Fitting a nanobody to a DUF6878 domain

How can one small protein satisfy oily, polar and charged groups at once? This site on a DUF6878 domain-containing protein from Planctomycetia combines a helix bearing aromatic rings and methionine, a polar loop with an aspartate, and strands carrying tryptophan and arginine. Covering the oily parts risks cutting the polar ones off from water without giving them new partners.

The target sequence: MTDSDSAADWMTAYQERLERERTEARQAMGKACDALDELGVTAVRIEYDGYGDSGAVEGVTATGPAGDVAIPADLREELISAAERLLPDGWENNTGAFGELVLDVAHRRLTREHNWRVETSEYDEEVWEL

The starting nanobody: QVQLVESGGGLVQAGGSLRLSCAASGSVYINSSVGWYRQAPGKQRELVAAIFSDDTKKYADSVKGRFTLSRDNAKNTVYLQMNSLKPEDTAVYYCNVFEDSNYWGQGTQVTVSS

In silico complex, binder last:
């Protein structure tokens, strides 16, 4: 909020809230690394897909040196919640987007690989001699 | 390369209309939240109108009923229709797109003569 004579800056308030949520989500991912490391997990892949104003995390895969590692349901839910807060604003709208978040547990590095879907058109023509 | 380009500014008599465009290119998409700001000489930049990712629209009291936001997703463009323009609407108008971070255009001058 600005001073008493100004209109509220709704965009700034909105953006600040989203940035706070993203900061908290990144911190949650960092905290999750401790629990994941104890389970022998070295990487987590969190896949998402959205289209037509609807989208979801579609998969969470945790892996270690010997392959897939099962993780507790509450940890999975924490990872999903954090991942959702790290997606771009409006990602699922219209033609939407898809991608994955990859958490490198050992290096505490999170990478988002994101793809916006775009509409294109292709020209075609037919000519008939009558 | 990410770019926001405002257009549609110019000189208009009081009571006239202008339509501003904010065209986004590169990896910036207007699916997200878009704000129109203006800055008159010697004044702070102020938010005039905003459209959020859920299509909710908000307007500053000074422009409510006169300005209308719309978005054209196919052209990746947001419009600000400005009707019943007043000399106090004279300013440089900027669009702002918030996605992962803030993107700003270079601005377009609107001058309303009495």
């Amino acid at each position: 909020m600005t001073d008493s004579d100004s209109a509220a800056d709704w965009m700034t308030a909105y953006q600040e809230r989203l940035e706070r949520e993203r900061t908290e989500a990144r911190q949650a991912m960092g905290k999750a690394c401790d629990a994941l490391d104890e389970l022998g997990v070295t990487a987590v892949r969190i896949e998402y897909d959205g289209y037509g104003d609807s989208g979801a995390v579609e998969g969470v895969t945790a892996t270690g040196p010997a392959g897939d590692v099962a993780i507790p349901a509450d940890l999975r839910e924490e990872l999903i919640s954090a991942a959702e807060r790290l997606l771009p604003d409006g990602w699922e709208n219209n033609t939407g987007a898809f991608g994955e978040l990859v958490l490198d547990v050992a290096h505490r590095r999170l990478t988002r690989e994101h793809n916006w879907r775009v509409e294109t058109s292709e020209y075609d023509e037919e000519v008939w001699e009558l | 390369q990410v770019q926001l380009v405002e257009s549609g500014g110019g000189l208009v008599q009081a009571g006239g209309s202008l339509r501003l465009s904010c065209a986004a290119s590169g990896s910036v998409y207007i699916n997200s939240s878009v704000g129109w700001y203006r800055q008159a000489p010697g004044k702070q930049r102020e938010l005039v109108a905003a459209i959020f990712s859920d299509d909710t629209k908000k307007y500053a009291d000074s422009v409510k009923g006169r300005f209308t936001l719309s978005r054209d997703n196919a052209k990746n463009t947001v419009y600000l229709q400005m009707n019943s323009l007043k000399p106090e609407d004279t300013a440089v108008y900027y669009c702002n797109v918030f996605e992962d971070s803030n993107y700003w255009g270079q601005g377009t001058q609107v001058t309303v003569s009495s």

Residues are numbered sequentially along each chain, with no antibody numbering scheme. All structures and binding effects here are computed, and none is measured. Each round mutates the working design, the best nanobody so far.

1. What do N31G, S33L, V34L and Y59D do together? In CDR1, N31 hydrogen-bonds to target N93 and N94, and S33 to target D89; V34 and CDR2's Y59 only graze the target helix. Predicted binding is weaker, with no reliable placement of the nanobody. Losing polar side chains beside the loop may contribute.

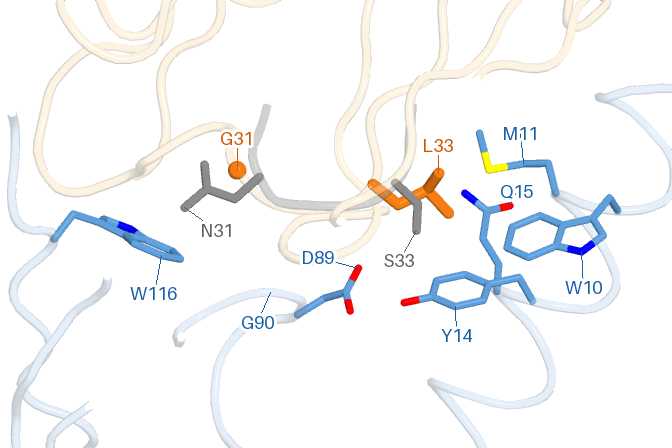
S33L and N31G near target D89, G90 and W116, with old side chains gray, new ones orange and target residues blue. Here and below, any dashes link polar atoms that lie close in one sampled model; the text follows the consensus of the predictions, so the two can differ.

2. How does leucine fare in Y59L and F98L? Y59 brushes target W10, while F98 in CDR3 lies against target Q15, L18 and E19. The pair is expected to reduce affinity, and the pose becomes uncertain. Leucine may cover that stretch of helix less well than a flat ring.

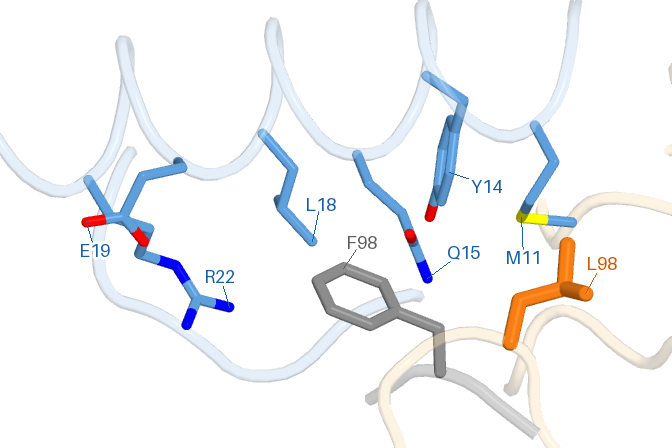
F98L with target Q15, L18 and E19.

3. What follows from N31T, S32D, Y59W and E99D? N31 and S32 meet the target loop, Y59 skims target W10, and E99 contacts target R22 and W116. The combination is computed to be unfavorable and yields no dependable pose. S32 sits against target D89, so an aspartate there could be repelled.

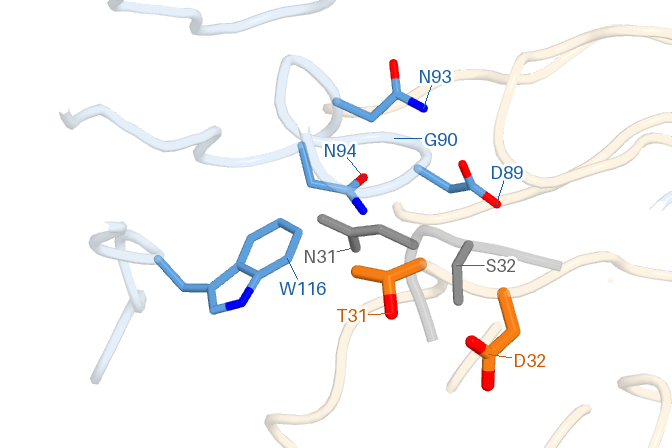
N31T and S32D with target D89, N93 and N94.

4. How does the site respond to S27I, Y29F, N31Y and S53N? The old CDR1 residues all touch target W116, S27 only faintly, and CDR2's S53 hydrogen-bonds to target Y14, D89 and N93. The modelled interface deteriorates, leaving no trustworthy arrangement. Larger side chains at 31 and 53 may crowd the loop.

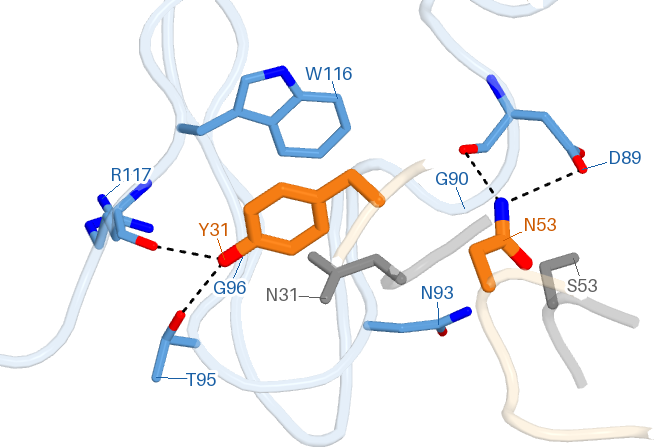
N31Y and S53N with target D89, N93 and W116.

5. What happens with N31T, S33N, I51Y and F98K? N31 and S33 bond to the target loop, F98 rests on the target helix, and I51 has no consistent contact. Predicted binding weakens and the docking is unresolved. Lysine might pair with target E19, but would give up the ring beside target L18.

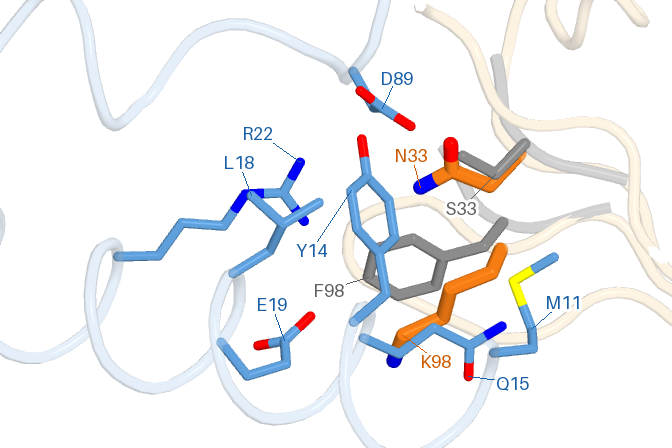
F98K and S33N, overlaid on the earlier design's pose, with target L18, E19 and D89.

6. What is the effect of Y29K, S32T, F98A and D100N? Y29 lies on target W116 and V118, S32 on target D89 and F98 on the helix, while D100 forms a salt bridge with target R112. The set is expected to reduce affinity, with no clear pose. Removing both the ring at 98 and the charge at 100 is a plausible cause.

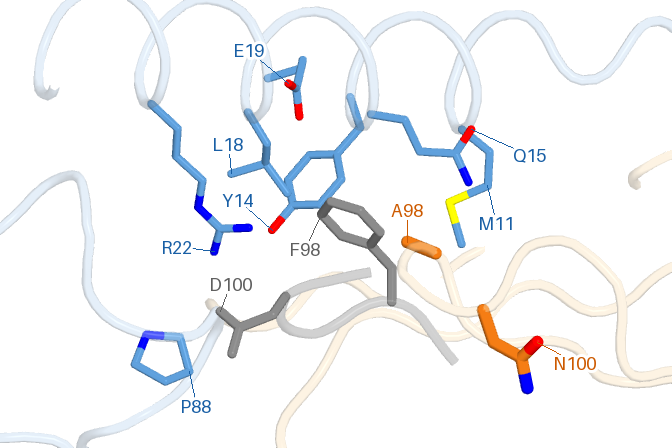
F98A and D100N with target L18, R22 and P88.

7. Do V34G and G35D matter at the end of CDR1? Both original residues only brush target M11. The change is computed to be unfavorable, and no convincing complex emerges. Such light contacts explain little, though a charge beside methionine or a disturbed nanobody fold could be responsible. The starting sequence remains the working design.

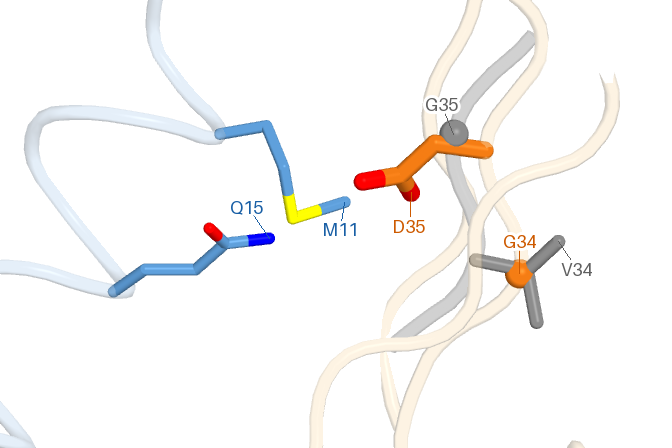
G35D and V34G, overlaid on the earlier design's pose, with target M11 and Q15.

8. What do S27R, Y29R, N31T and K58R bring? S27, Y29 and N31 touch target W116 to varying degrees, N31 also bonds to the loop, and CDR2's K58 leans on target W10. Predicted binding is stronger, and all four are carried forward. R29 and R58 lie against target W116 and W10 respectively, where flat, positive arginine groups may suit the rings; R27 only skims W116. T31 nestles against target N93 and bonds to it through its own backbone. N31T also appeared in two weaker variants, so context evidently matters.

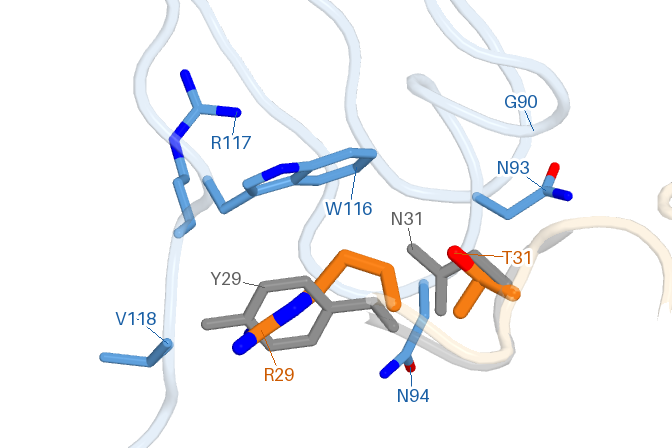
N31T and Y29R with target N93, N94 and W116.

9. Where do V28I, F52N, Y59W and E99S lead? V28 has no stable contact, F52 covers target W10, M11 and Y14, Y59 grazes W10, and E99 meets target R22 and P88. The modelled interface improves, and this becomes the working design. N52 still touches W10 and Y14, S99 keeps the backbone bond to R22, and W59 brushes target A7. Nanobody T31 gains a bond to target G90 and T56 reaches W10, while L47 leaves W10 and M11. Smaller residues at 52 and 99 may let the nanobody settle differently.

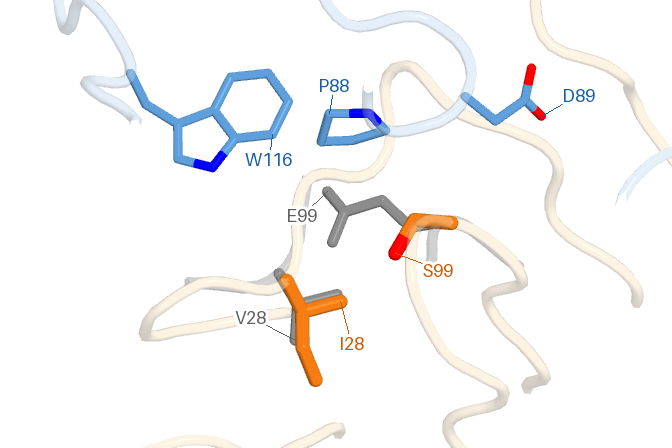
E99S and V28I with target P88, D89 and W116.

10. What comes of S33A and D54S? S33 touches target Y14 and bonds to target D89 through both side chain and backbone; CDR2's D54 has no lasting contact. The pair is expected to enhance affinity and is kept. A33 retains the backbone bond and lies against target M11 and Y14, so a methyl may suit this oily spot. Removing an acid near an acidic target could also help.

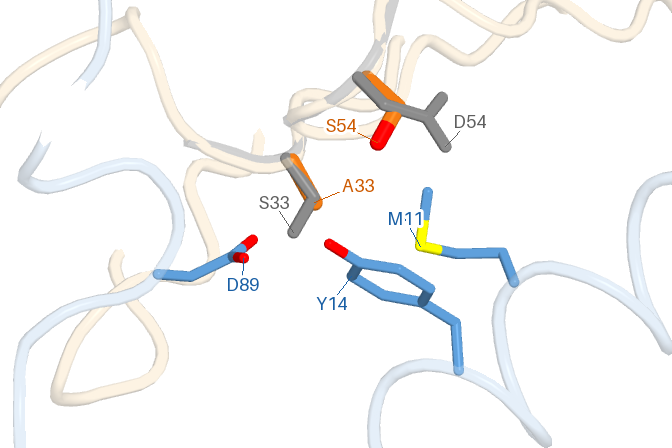
S33A and D54S with target M11, Y14 and D89.

11. How are S32T, A50L, N52V and S53I received? S32 touches target D89, A50 and N52 touch target W10, and S53 bonds to target Y14, D89 and N93. Predicted binding is far weaker, without a credible pose. Isoleucine cannot replace the hydroxyl at 53, and added bulk may obstruct the fit.

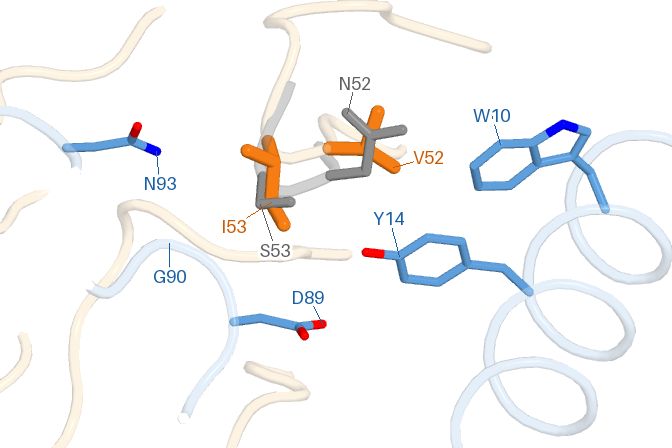
S53I and N52V with target W10, Y14 and D89.

12. What about T56L with S99D? T56 rests against target W10, and the backbone of S99 bonds to target R22. The modelled interface deteriorates sharply. L56 scarcely reaches W10, the R22 bond disappears, and D99 sits at the edge of target D89. The neighboring acids may repel, consistent with the earlier move away from glutamate.

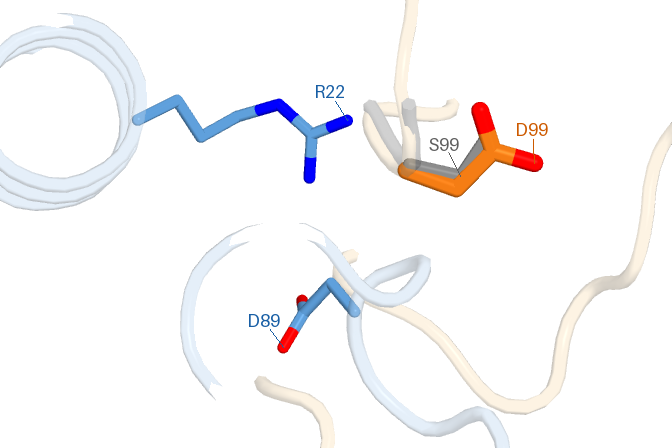
S99D with target R22 and D89.

13. How do the hydrophobic swaps R29F and S99L play out? R29 lies on target W116, and S99 bonds to target R22. They are computed to be strongly unfavorable. F29 touches target W116 and V118, but L99 finds no steady partner, and backbone bonds from nanobody R27 to W116 and A33 to target D89 vanish. Extra oily contact apparently cannot repay those losses.

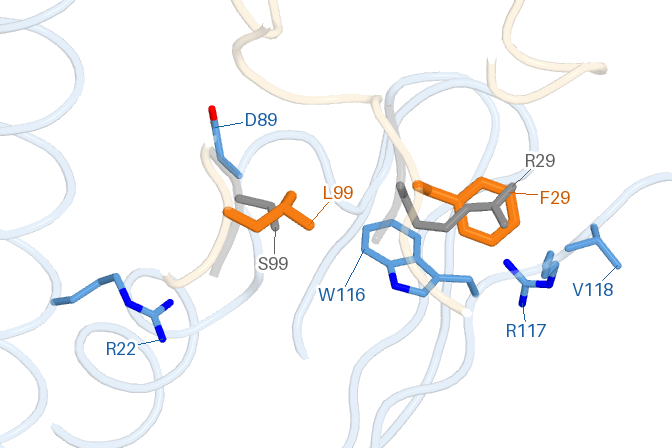
R29F and S99L with target R22, D89 and W116.

14. What results from S32Q, S53G, T56G and F98M? The two serines contact target D89, T56 meets target W10, and F98 lies along the target helix. The set is expected to reduce affinity greatly, and placement becomes unreliable. Losing the hydroxyl at 53 or the ring at 98 could explain it.

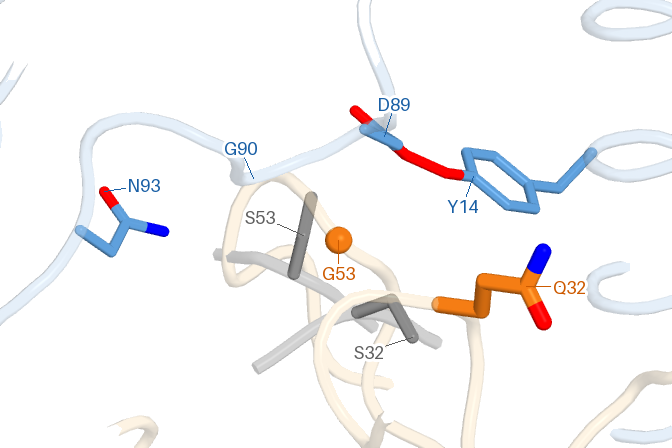
S53G and S32Q with target Y14, D89 and N93.

15. How does methionine behave in R29M and N52M? R29 touches target W116, and N52 touches target W10 and Y14. Predicted binding is much weaker. Both methionines keep those contacts and M52 adds target M11, but nanobody A33 loses M11 and R58 loses target A7. With new hydrogen bonds appearing elsewhere too, the contacts do not explain so large a drop.

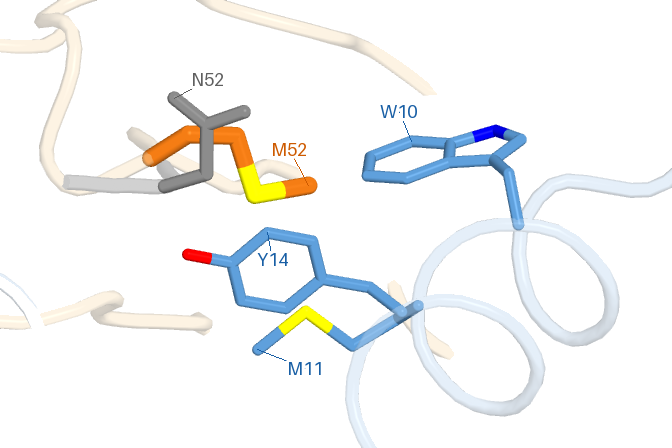
N52M with target W10, M11 and Y14.

16. What difference do V34I and S101G make? V34 grazes target M11, and CDR3's S101 grazes target R22. The modelled interface improves, and both are kept. The new residues remain peripheral, but nanobody A50 now reaches M11, S53 settles against target D89, and S99 forms a backbone-to-backbone bond with D89. The effect is probably indirect, perhaps through glycine letting CDR3 bend.

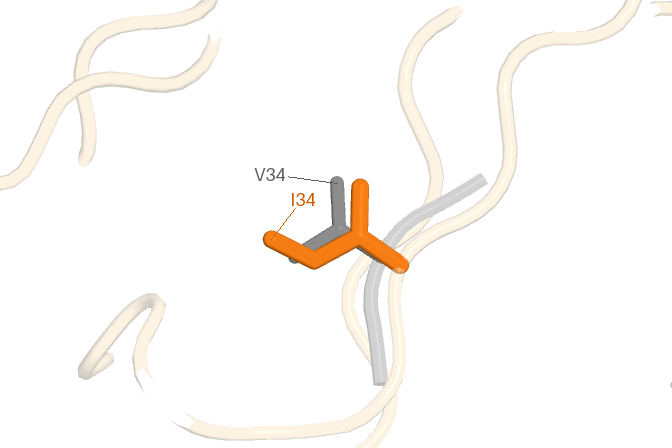
V34I, with no target residue close enough to be drawn.

The best design combines rounds 8, 9, 10 and 16, with a confidently modelled interface and far stronger predicted binding than the start.

Its sequence: QVQLVESGGGLVQAGGSLRLSCAASGRIRITSAIGWYRQAPGKQRELVAAINSSDTKRWADSVKGRFTLSRDNAKNTVYLQMNSLKPEDTAVYYCNVFSDGNYWGQGTQVTVSS

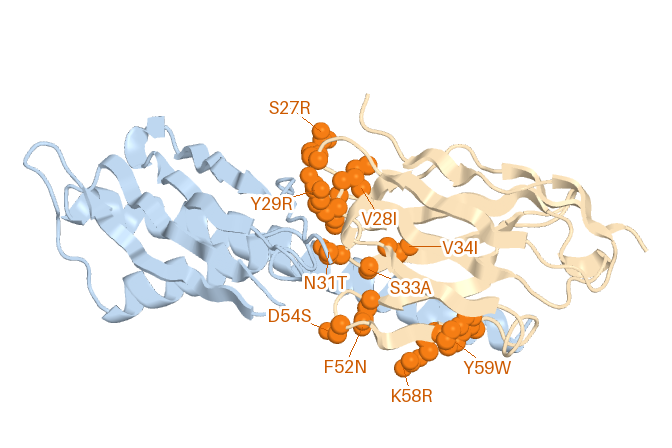
The final complex, with the target pale blue, the nanobody pale orange and side chains that differ from the start as orange spheres.

What does this target want? Because mutations always came in groups, each preference is an inference. Around target D89, G90 and N93, the predictions favor compact nanobody residues that hydrogen-bond through side chain or backbone: T31, A33, S53 and S99, with S32 alongside. Against target W10, M11 and Y14, they favor the modestly sized A33, A50, N52 and T56, with arginine at 58 beside W10 and at 29 beside target W116.

In CDR3, the predictions favor keeping N96 bonded to target Q15, the F98 ring over target Q15, L18 and E19, and D100 paired with target R112. They disfavor acids near target D89, bulk at nanobody positions 32, 33 and 53, and extra hydrophobic contact that comes at the expense of backbone hydrogen bonds.